# Designing a minibinder for RDM1

The target is RAD52 motif-containing protein 1 (RDM1).

Target sequence: MAELISFVVPTQSDKVLLVWDLSAGPQAEDLSHSLSTVFSQFGLLYSVRVFPNAAVARPGFYAVIKFYSSRDAQRAQKACDGKPLFQTSPVKVRLSTRHKALRHRAFALNSSRCQELANYYFGFNGWSKRIIKMQELSGPEDGALPVPVQRQSLRFLCAVEVVLPSYGCRSPGVGVAEEPLHQQQEEGESSFLMKRKTAQKLVVQSALSDAFQKLAIVVLESGKVAVEYRPSAESIDPASEDLRGLIQVSCLPWDQSSQREEECLSDFSLEEEEPKL

Starting binder sequence: SLIEELLEKLENADDDDDQLQAVYIVLIQAAAAFRKGSFSEEEVERVLEEALDVLDEVDDDDDDEEYYQIIFILMALADRGVDSEVIERFLR

This is the structural model for those sequences.
Amino acid sequence: MAELISFVVPTQSDKVLLVWDLSAGPQAEDLSHSLSTVFSQFGLLYSVRVFPNAAVARPGFYAVIKFYSSRDAQRAQKACDGKPLFQTSPVKVRLSTRHKALRHRAFALNSSRCQELANYYFGFNGWSKRIIKMQELSGPEDGALPVPVQRQSLRFLCAVEVVLPSYGCRSPGVGVAEEPLHQQQEEGESSFLMKRKTAQKLVVQSALSDAFQKLAIVVLESGKVAVEYRPSAESIDPASEDLRGLIQVSCLPWDQSSQREEECLSDFSLEEEEPKL
Amino acid sequence: SLIEELLEKLENADDDDDQLQAVYIVLIQAAAAFRKGSFSEEEVERVLEEALDVLDEVDDDDDDEEYYQIIFILMALADRGVDSEVIERFLR
Repeated sequence: MAELISFVVPTQSDKVLLVWDLSAGPQAEDLSHSLSTVFSQFGLLYSVRVFPNAAVARPGFYAVIKFYSSRDAQRAQKACDGKPLFQTSPVKVRLSTRHKALRHRAFALNSSRCQELANYYFGFNGWSKRIIKMQELSGPEDGALPVPVQRQSLRFLCAVEVVLPSYGCRSPGVGVAEEPLHQQQEEGESSFLMKRKTAQKLVVQSALSDAFQKLAIVVLESGKVAVEYRPSAESIDPASEDLRGLIQVSCLPWDQSSQREEECLSDFSLEEEEPKL
Repeated sequence: SLIEELLEKLENADDDDDQLQAVYIVLIQAAAAFRKGSFSEEEVERVLEEALDVLDEVDDDDDDEEYYQIIFILMALADRGVDSEVIERFLR
């Protein structure tokens, strides 16, 4: 049976391993590294979290390890349970059995996580991303207001495309981002440029995540990888006339602008907080 | 008595965050009392059943850290000989 892996935060219990009987000698950071090294052999890890045992328990640690693939988690559980791994005494490993609310919350992966997942399954050279359009959006007409009003926010629209050439698949994504401006007259040009750069980073991130949300990785029983494309009914064609007449459009092909694209995408890659799960 | 105090704490928690915290605190105190010999297995089992009933009612979409802390307290109690049938039912 094939496994479908969506570009969402893995919350299903069969993707989560509970690991315990970890020795007290190493620090939590060292355990996290050792666990990551061992468990990444089975598949891509979403997270490794290490916690000290409660005071009522024996000294030591436990860990929660999340995979993107339930098959990988199952293989890891079977291979590691009862084994010493990197310590002298055996560890215990169990799949989580939590059934609640986890099925009611599917958080989209941030853009960097989406790219990591795509790199793992499609290969670094198996996919590409392109910025199709980046536009600054005009605010509402403010001449009707009773007091003078400066521009209240920076708003951007970004359209991107994720391309999987081996599958003949293209997934468009559209994002809109807004960065508020303070009404005070004390904002300098440096602050405005930083807020503009932030808005541009956020909108690229939003557009990329949207593009990946229409994709699902299909892992066949053979281990071969396919892709399923499921466009949203509300998808906006980046080239549609609805976007005509907006601000100047620019397109940065992946291969033409690897240096420039790295500047744009690395400049637009914000450190993103993961949803609490 | 301590057991009545713990059971009352579980009953008085009324939102999801308060319920998770109450379960965590109650289980820590019950485990400590069992470790000291102040609670019998029957007394721990009563507290576990009520705490697990409260935990089943929690509709928490937030961070799982408190949930996993509770899971590993239950495992520690099982290692010390508490009625594992109650714990195993919950963990299934």

All structures and outcomes here are computed predictions, with nothing measured in the laboratory.

## Round 1: Asp79Lys

Binder Asp79, on helix 4, sits near the target's similarly charged Asp21. What happens if it becomes lysine?

Predicted binding is far weaker, so the starting design remains the incumbent, the best design so far. The variant cannot be placed reliably on the target, leaving no contacts to explain why relieving an apparent repulsion costs so much.

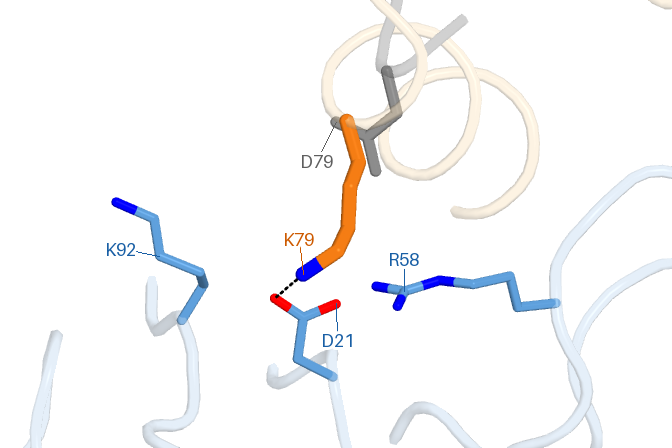
Asp79Lys, with the old side chain gray, the new one orange, and target Asp21, Arg58 and Lys92 blue. These views use one predicted model apiece and draw its polar contacts as dashes; only those that persist from model to model count as bonds in the text.

## Round 2: Ile73Leu

How does leucine compare with the binder's Ile73, which grazes target Ala54 and Val56 from helix 4?

The variant outperforms the start in silico and becomes the incumbent. Leu73 makes the same faint contacts, but binder Phe72 now reaches target Val19, and binder Glu88 forms a salt bridge with target Arg94. Leucine suits helices better than beta-branched isoleucine and may help this one settle against the target.

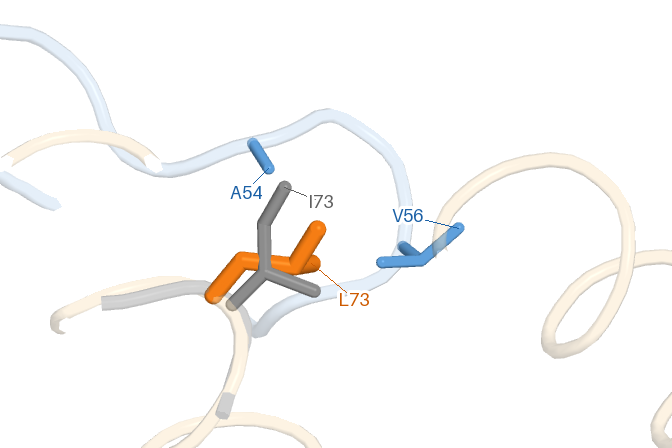
Ile73Leu beside target Ala54 and Val56.

## Round 3: Leu91Phe

On binder helix 5, Leu91 makes a backbone hydrogen bond to target Thr97. What does phenylalanine do here?

This design is predicted to bind worse, and leucine stays. Phe91 only brushes target Arg94 and Thr97, without the hydrogen bond. The bulkier ring may nudge the end of the helix out of position.

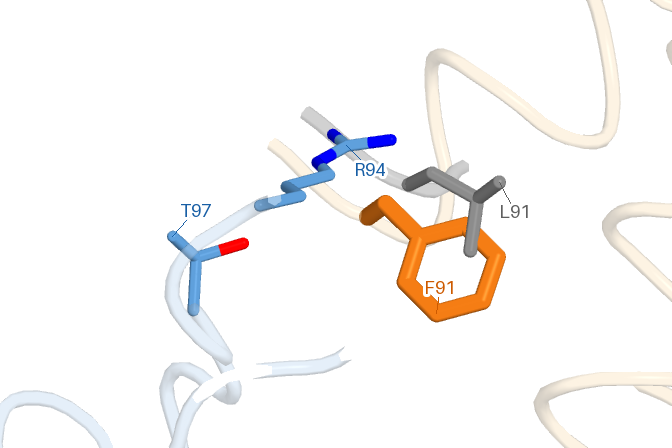
Leu91Phe with target Arg94 and Thr97.

## Round 4: Phe72Tyr

Binder Phe72, on helix 4, rests against target Leu18, Val19, Trp20 and Tyr62. What follows when tyrosine adds a hydroxyl to its ring?

The variant is predicted to bind far more weakly and is dropped. No dependable bound arrangement emerges. One inference is that this largely nonpolar patch of target strands has neither room nor a partner for the hydroxyl.

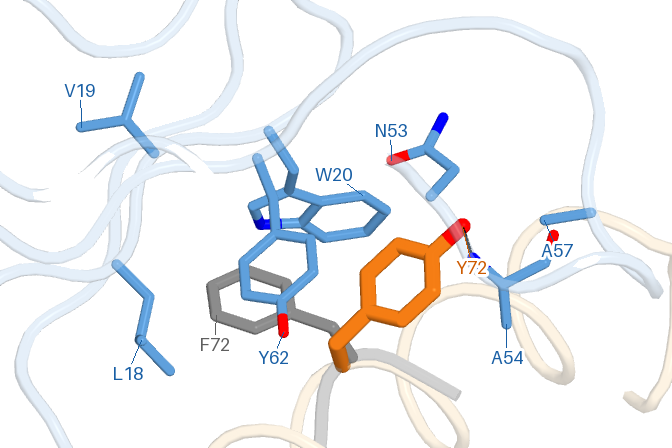
Phe72Tyr among target Leu18, Val19, Trp20, Asn53, Ala54, Ala57 and Tyr62.

## Round 5: Asp62Asn

Asp62, in a binder loop, lightly touches target Leu102, Arg105 and Phe107. What if neutral asparagine takes its place?

Predicted binding is about the same, and the incumbent keeps aspartate. Asn62 has no consistent target contact, which suggests that the charge and its glancing contacts contribute little at this stage.

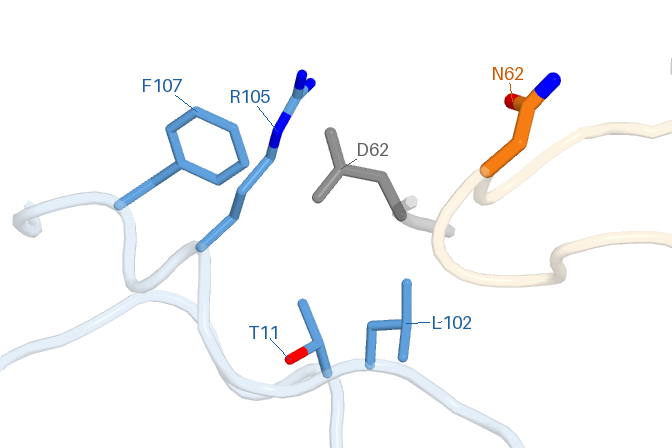
Asp62Asn with target Thr11, Leu102, Arg105 and Phe107.

## Round 6: Phe72Ile

How does isoleucine fare in place of binder Phe72, the ring lying against target Leu18, Val19, Trp20 and Tyr62?

It underperforms in silico and is not kept. Ile72 holds only Trp20 and Tyr62, and the binder shifts. New contacts form, including binder Tyr24 against target Ala54, but binder Glu65 loses its salt bridge to target Arg49, and binder Arg80 its hydrogen bond to the backbone of target Val56. Isoleucine probably covers too little of the patch.

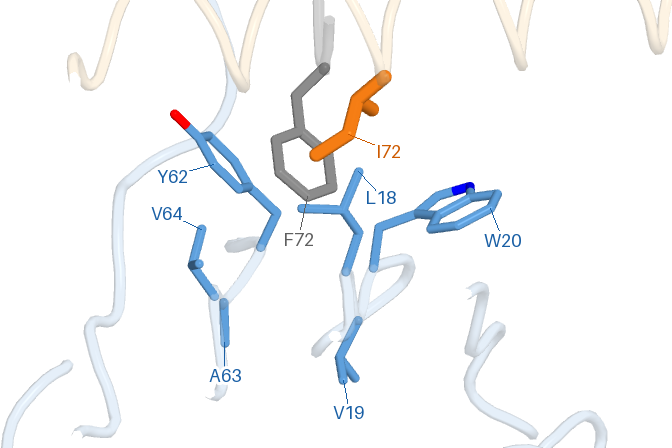
Phe72Ile among target Leu18, Val19, Trp20, Tyr62, Ala63 and Val64.

## Round 7: Arg35Val

Arg35, on binder helix 2, just reaches target Val56. What is the effect of substituting valine?

The two designs are roughly level in silico, so arginine stays. Val35 is equally marginal against Val56, and binder Tyr68 loses its packing with target Val16. Position 35 appears too peripheral for this change to matter.

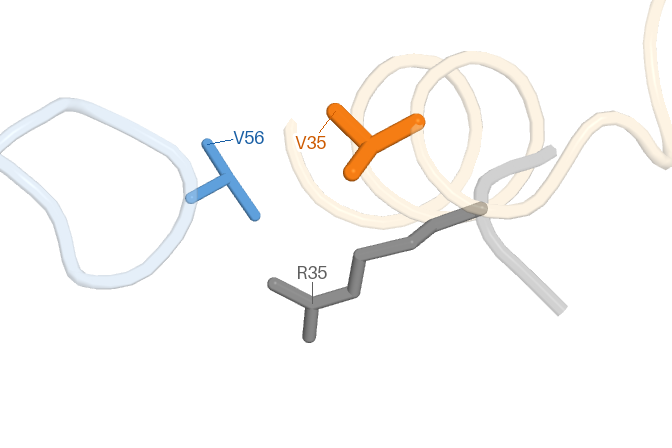
Arg35Val beside target Val56.

## Round 8: Val58Leu

What happens when Val58, a binder loop residue that grazes target Lys100, grows to leucine?

Predicted binding is weaker, and the incumbent stands. Leu58 grazes target Arg98 instead, and the salt bridge from binder Glu88 to target Arg94 disappears. The larger side chain may disturb the loop, though such faint contacts explain little.

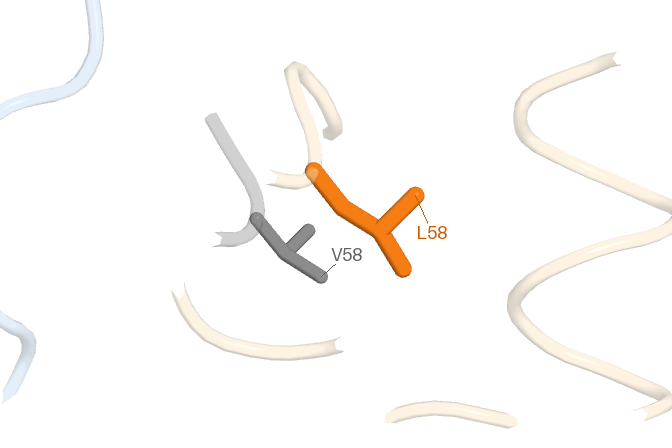
Val58Leu, with no target residue near enough to draw.

## Round 9: Met75Asp

Binder Met75, on helix 4, lies against target Trp20. How does a short, charged aspartate compare?

The variant is predicted to bind more tightly and becomes the incumbent, carrying Leu73 and Asp75. Aspartate still rests on Trp20, while adding a hydrogen bond to it and a salt bridge to target Lys92. Binder Tyr68 also gains a hydrogen bond to target Ser96. These polar pairings likely outweigh the loss of binder Ile28's contact with target Val56 and binder Glu88's bridge to target Arg94.

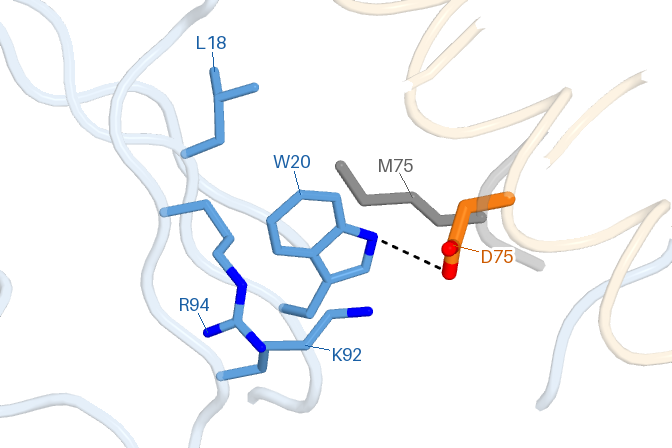
Met75Asp with target Leu18, Trp20, Lys92 and Arg94.

## Round 10: Leu91Phe

With Asp75 in place, binder Leu91 only skims target Thr97. What does phenylalanine do in this setting?

It again underperforms in silico and is set aside. Phe91 brushes target Thr97 and His99, and binder Phe90 gains a backbone hydrogen bond to His99. However, binder Asp61 loses its salt bridge to target Arg103, and binder Tyr68 its hydrogen bond to target Ser96. The ring seems to disturb more than it adds.

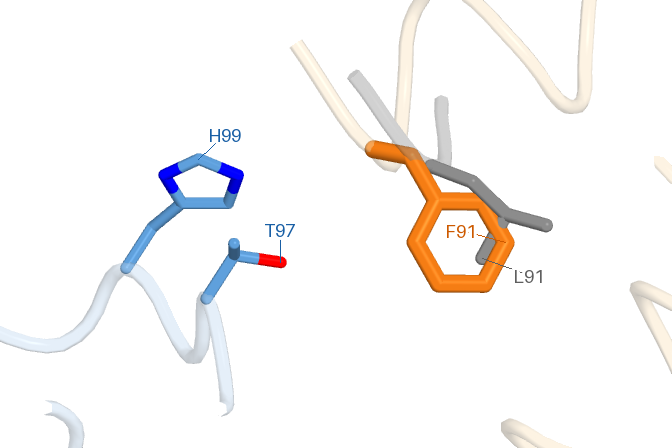
Leu91Phe beside target Thr97 and His99.

## Round 11: Phe72Ile

Binder Phe72 still contacts target Leu18, Val19, Trp20 and Tyr62. How does isoleucine fare there alongside binder Asp75?

Predicted binding is far weaker, so phenylalanine stays. Ile72 again gives up Leu18 and Val19, and the binder moves. Despite some new contacts, salt bridges break between binder Asp61 and target Arg103, and between binder Asp64 and target Lys66 and Arg98. The ring may anchor the orientation that lets these charges pair.

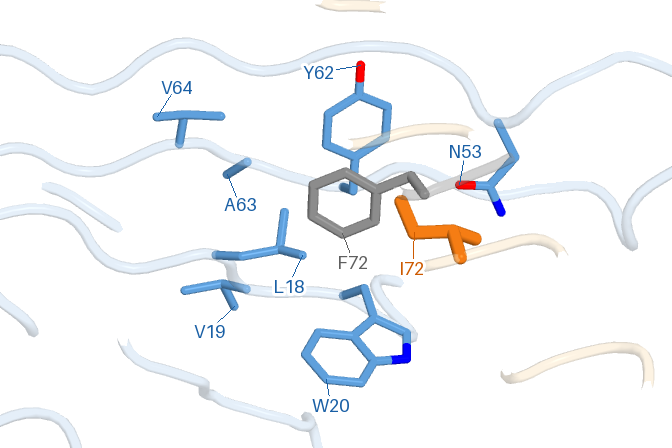
Phe72Ile among target Leu18, Val19, Trp20, Asn53, Tyr62, Ala63 and Val64.

## Round 12: Leu77Ala

Leu77, on binder helix 4, presses against target Val56. What comes of shortening it to alanine?

The design is predicted to bind much worse and is discarded. Its position on the target is too uncertain to reveal contacts. Leucine's bulk plausibly both covers Val56 and supports the binder's own fold.

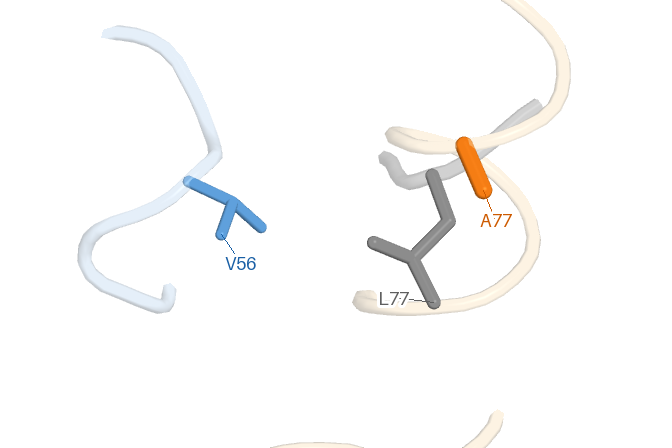
Leu77Ala near target Val56, with the variant overlaid on the earlier design's pose.

## Round 13: Ala76Ser

What if serine replaces Ala76, which sits against target Ala57 from binder helix 4?

The variant underperforms by a wide margin in silico, and alanine is retained. Ser76 still meets Ala57, so the contacts do not explain the drop. Burying a hydroxyl against a nonpolar surface may be costly, and serine is also less favorable in helices.

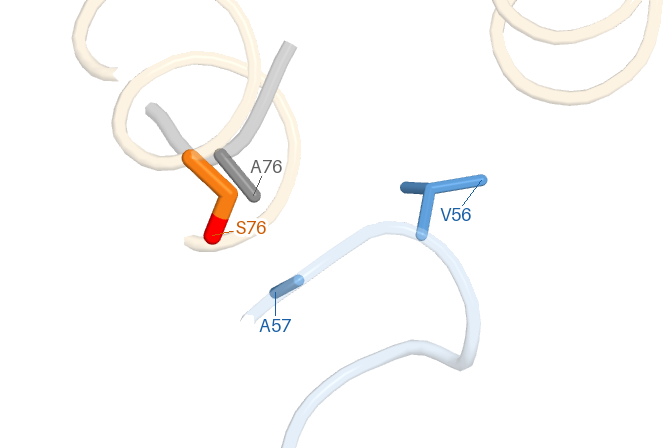
Ala76Ser beside target Val56 and Ala57.

## Round 14: Leu20Tyr

Leu20, on binder helix 2, has no consistent contact with the target. What changes with tyrosine?

Predicted binding is stronger, and Tyr20 joins Leu73 and Asp75 in the incumbent. It forms a hydrogen bond to target Arg98, probably because its longer, polar-tipped side chain spans the gap. The gain comes despite lost salt bridges from binder Asp61 to target Arg103 and from binder Asp64 to target Arg98.

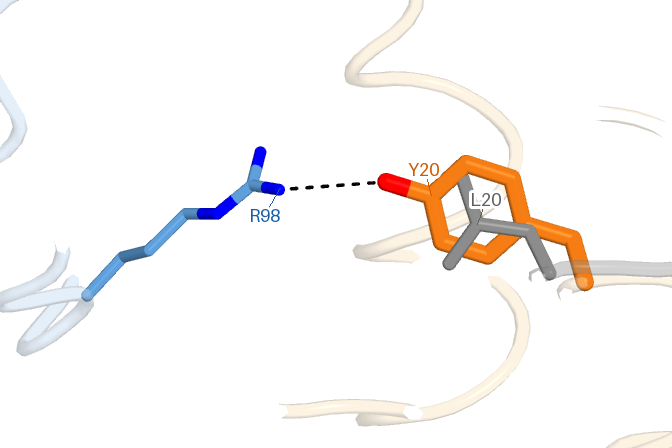
Leu20Tyr with target Arg98.

## Round 15: Leu73Val

Binder Leu73 lightly touches target Ala54 and Val56. How does the smaller valine compare?

This variant is predicted to bind more weakly, so leucine remains. Val73 keeps both light contacts, and binder Ile28, Ala76 and Leu77 close in on target Val56, while binder Asp62 leaves target Phe107. Valine and isoleucine both trail leucine here, suggesting that beta branching suits this helical position poorly.

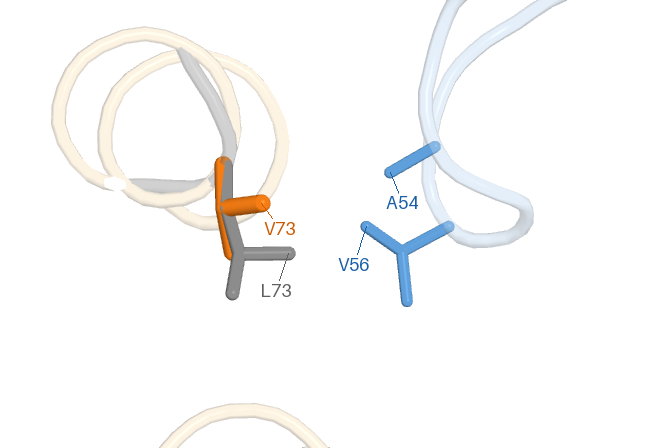
Leu73Val beside target Ala54 and Val56.

## Round 16: Gln69Ser

Gln69, on binder helix 4, skims target Tyr62. What does serine do in its place?

Predicted binding is essentially unchanged, and the substitution is not carried forward. Ser69 skims the same residue, while binder Asp62 loses its packing with target Phe107. Glutamine's extra length apparently adds little.

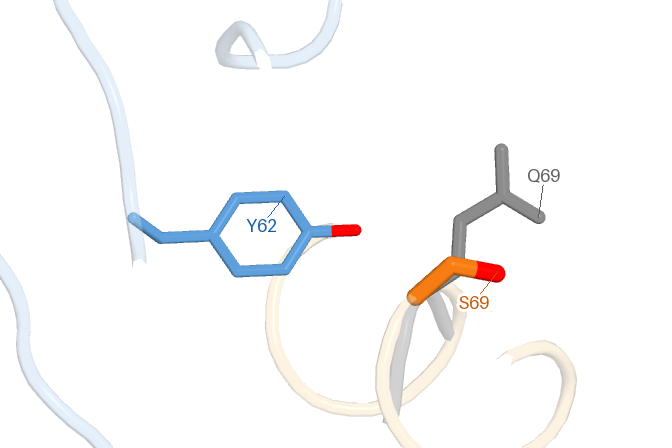
Gln69Ser with target Tyr62.

## Round 17: Tyr67Phe

Binder Tyr67, on helix 4, lies against target Arg98. What happens when phenylalanine removes its hydroxyl?

The variant is predicted to bind worse, and tyrosine stays. Phe67 keeps the Arg98 contact, so the cause is not evident from the contacts. The hydroxyl may simply suit the polar surroundings better.

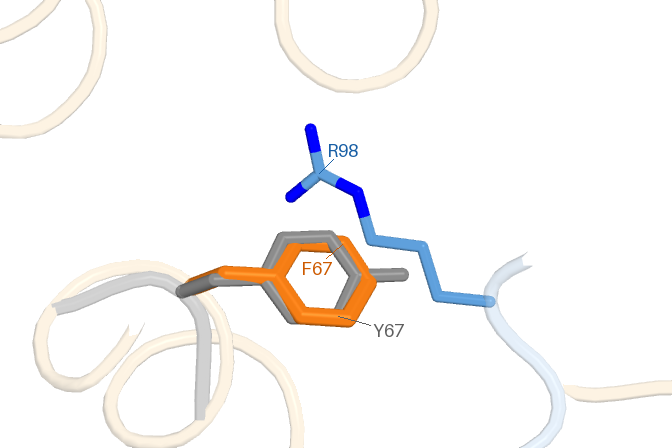
Tyr67Phe beside target Arg98.

## What does this target want from a binder?

The best design overall comes from round 14. It carries Ile73Leu, Met75Asp and Leu20Tyr, has a confidently modelled interface, and is predicted to bind far better than the start.

Final binder sequence: SLIEELLEKLENADDDDDQYQAVYIVLIQAAAAFRKGSFSEEEVERVLEEALDVLDEVDDDDDDEEYYQIIFLLDALADRGVDSEVIERFLR

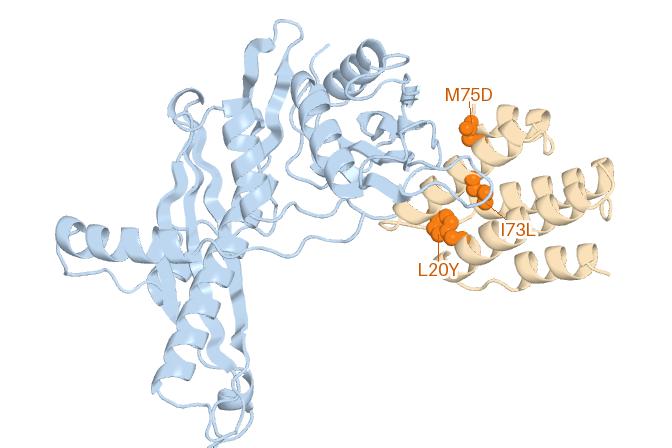
The final complex, with the target pale blue, the binder pale orange, and side chains that differ from the start as orange spheres.

The predictions favor an interface built on binder helix 4, with aromatic rings against the target's strands. Binder Phe72 covers target Leu18, Val19, Trp20 and Tyr62, while binder Tyr68, never itself substituted, covers target Val16, Leu18, Val64 and Ser96. Toward the target loop holding Ala54, Val56 and Ala57, they favor a small, nonpolar alanine at binder position 76 and leucines at 73 and 77. Binder Arg80 hydrogen bonds to that loop's backbone.

Around this core, they favor polar groups with specific partners: binder Asp75 for target Trp20 and Lys92, and binder Tyr20 and Tyr67 for target Arg98. Binder Asp59, Asp64 and Glu65 pair with target Arg103, Lys66 and Arg49, respectively, though no round tests them directly. Binder positions 35, 62 and 69 tolerate the substitutions tried.

In the binder, the predictions argue against tyrosine or isoleucine at 72, beta branching at 73, serine at 76, alanine at 77, lysine at 79, removal of the hydroxyl at 67, and the bulkier residues tried at 58 and 91.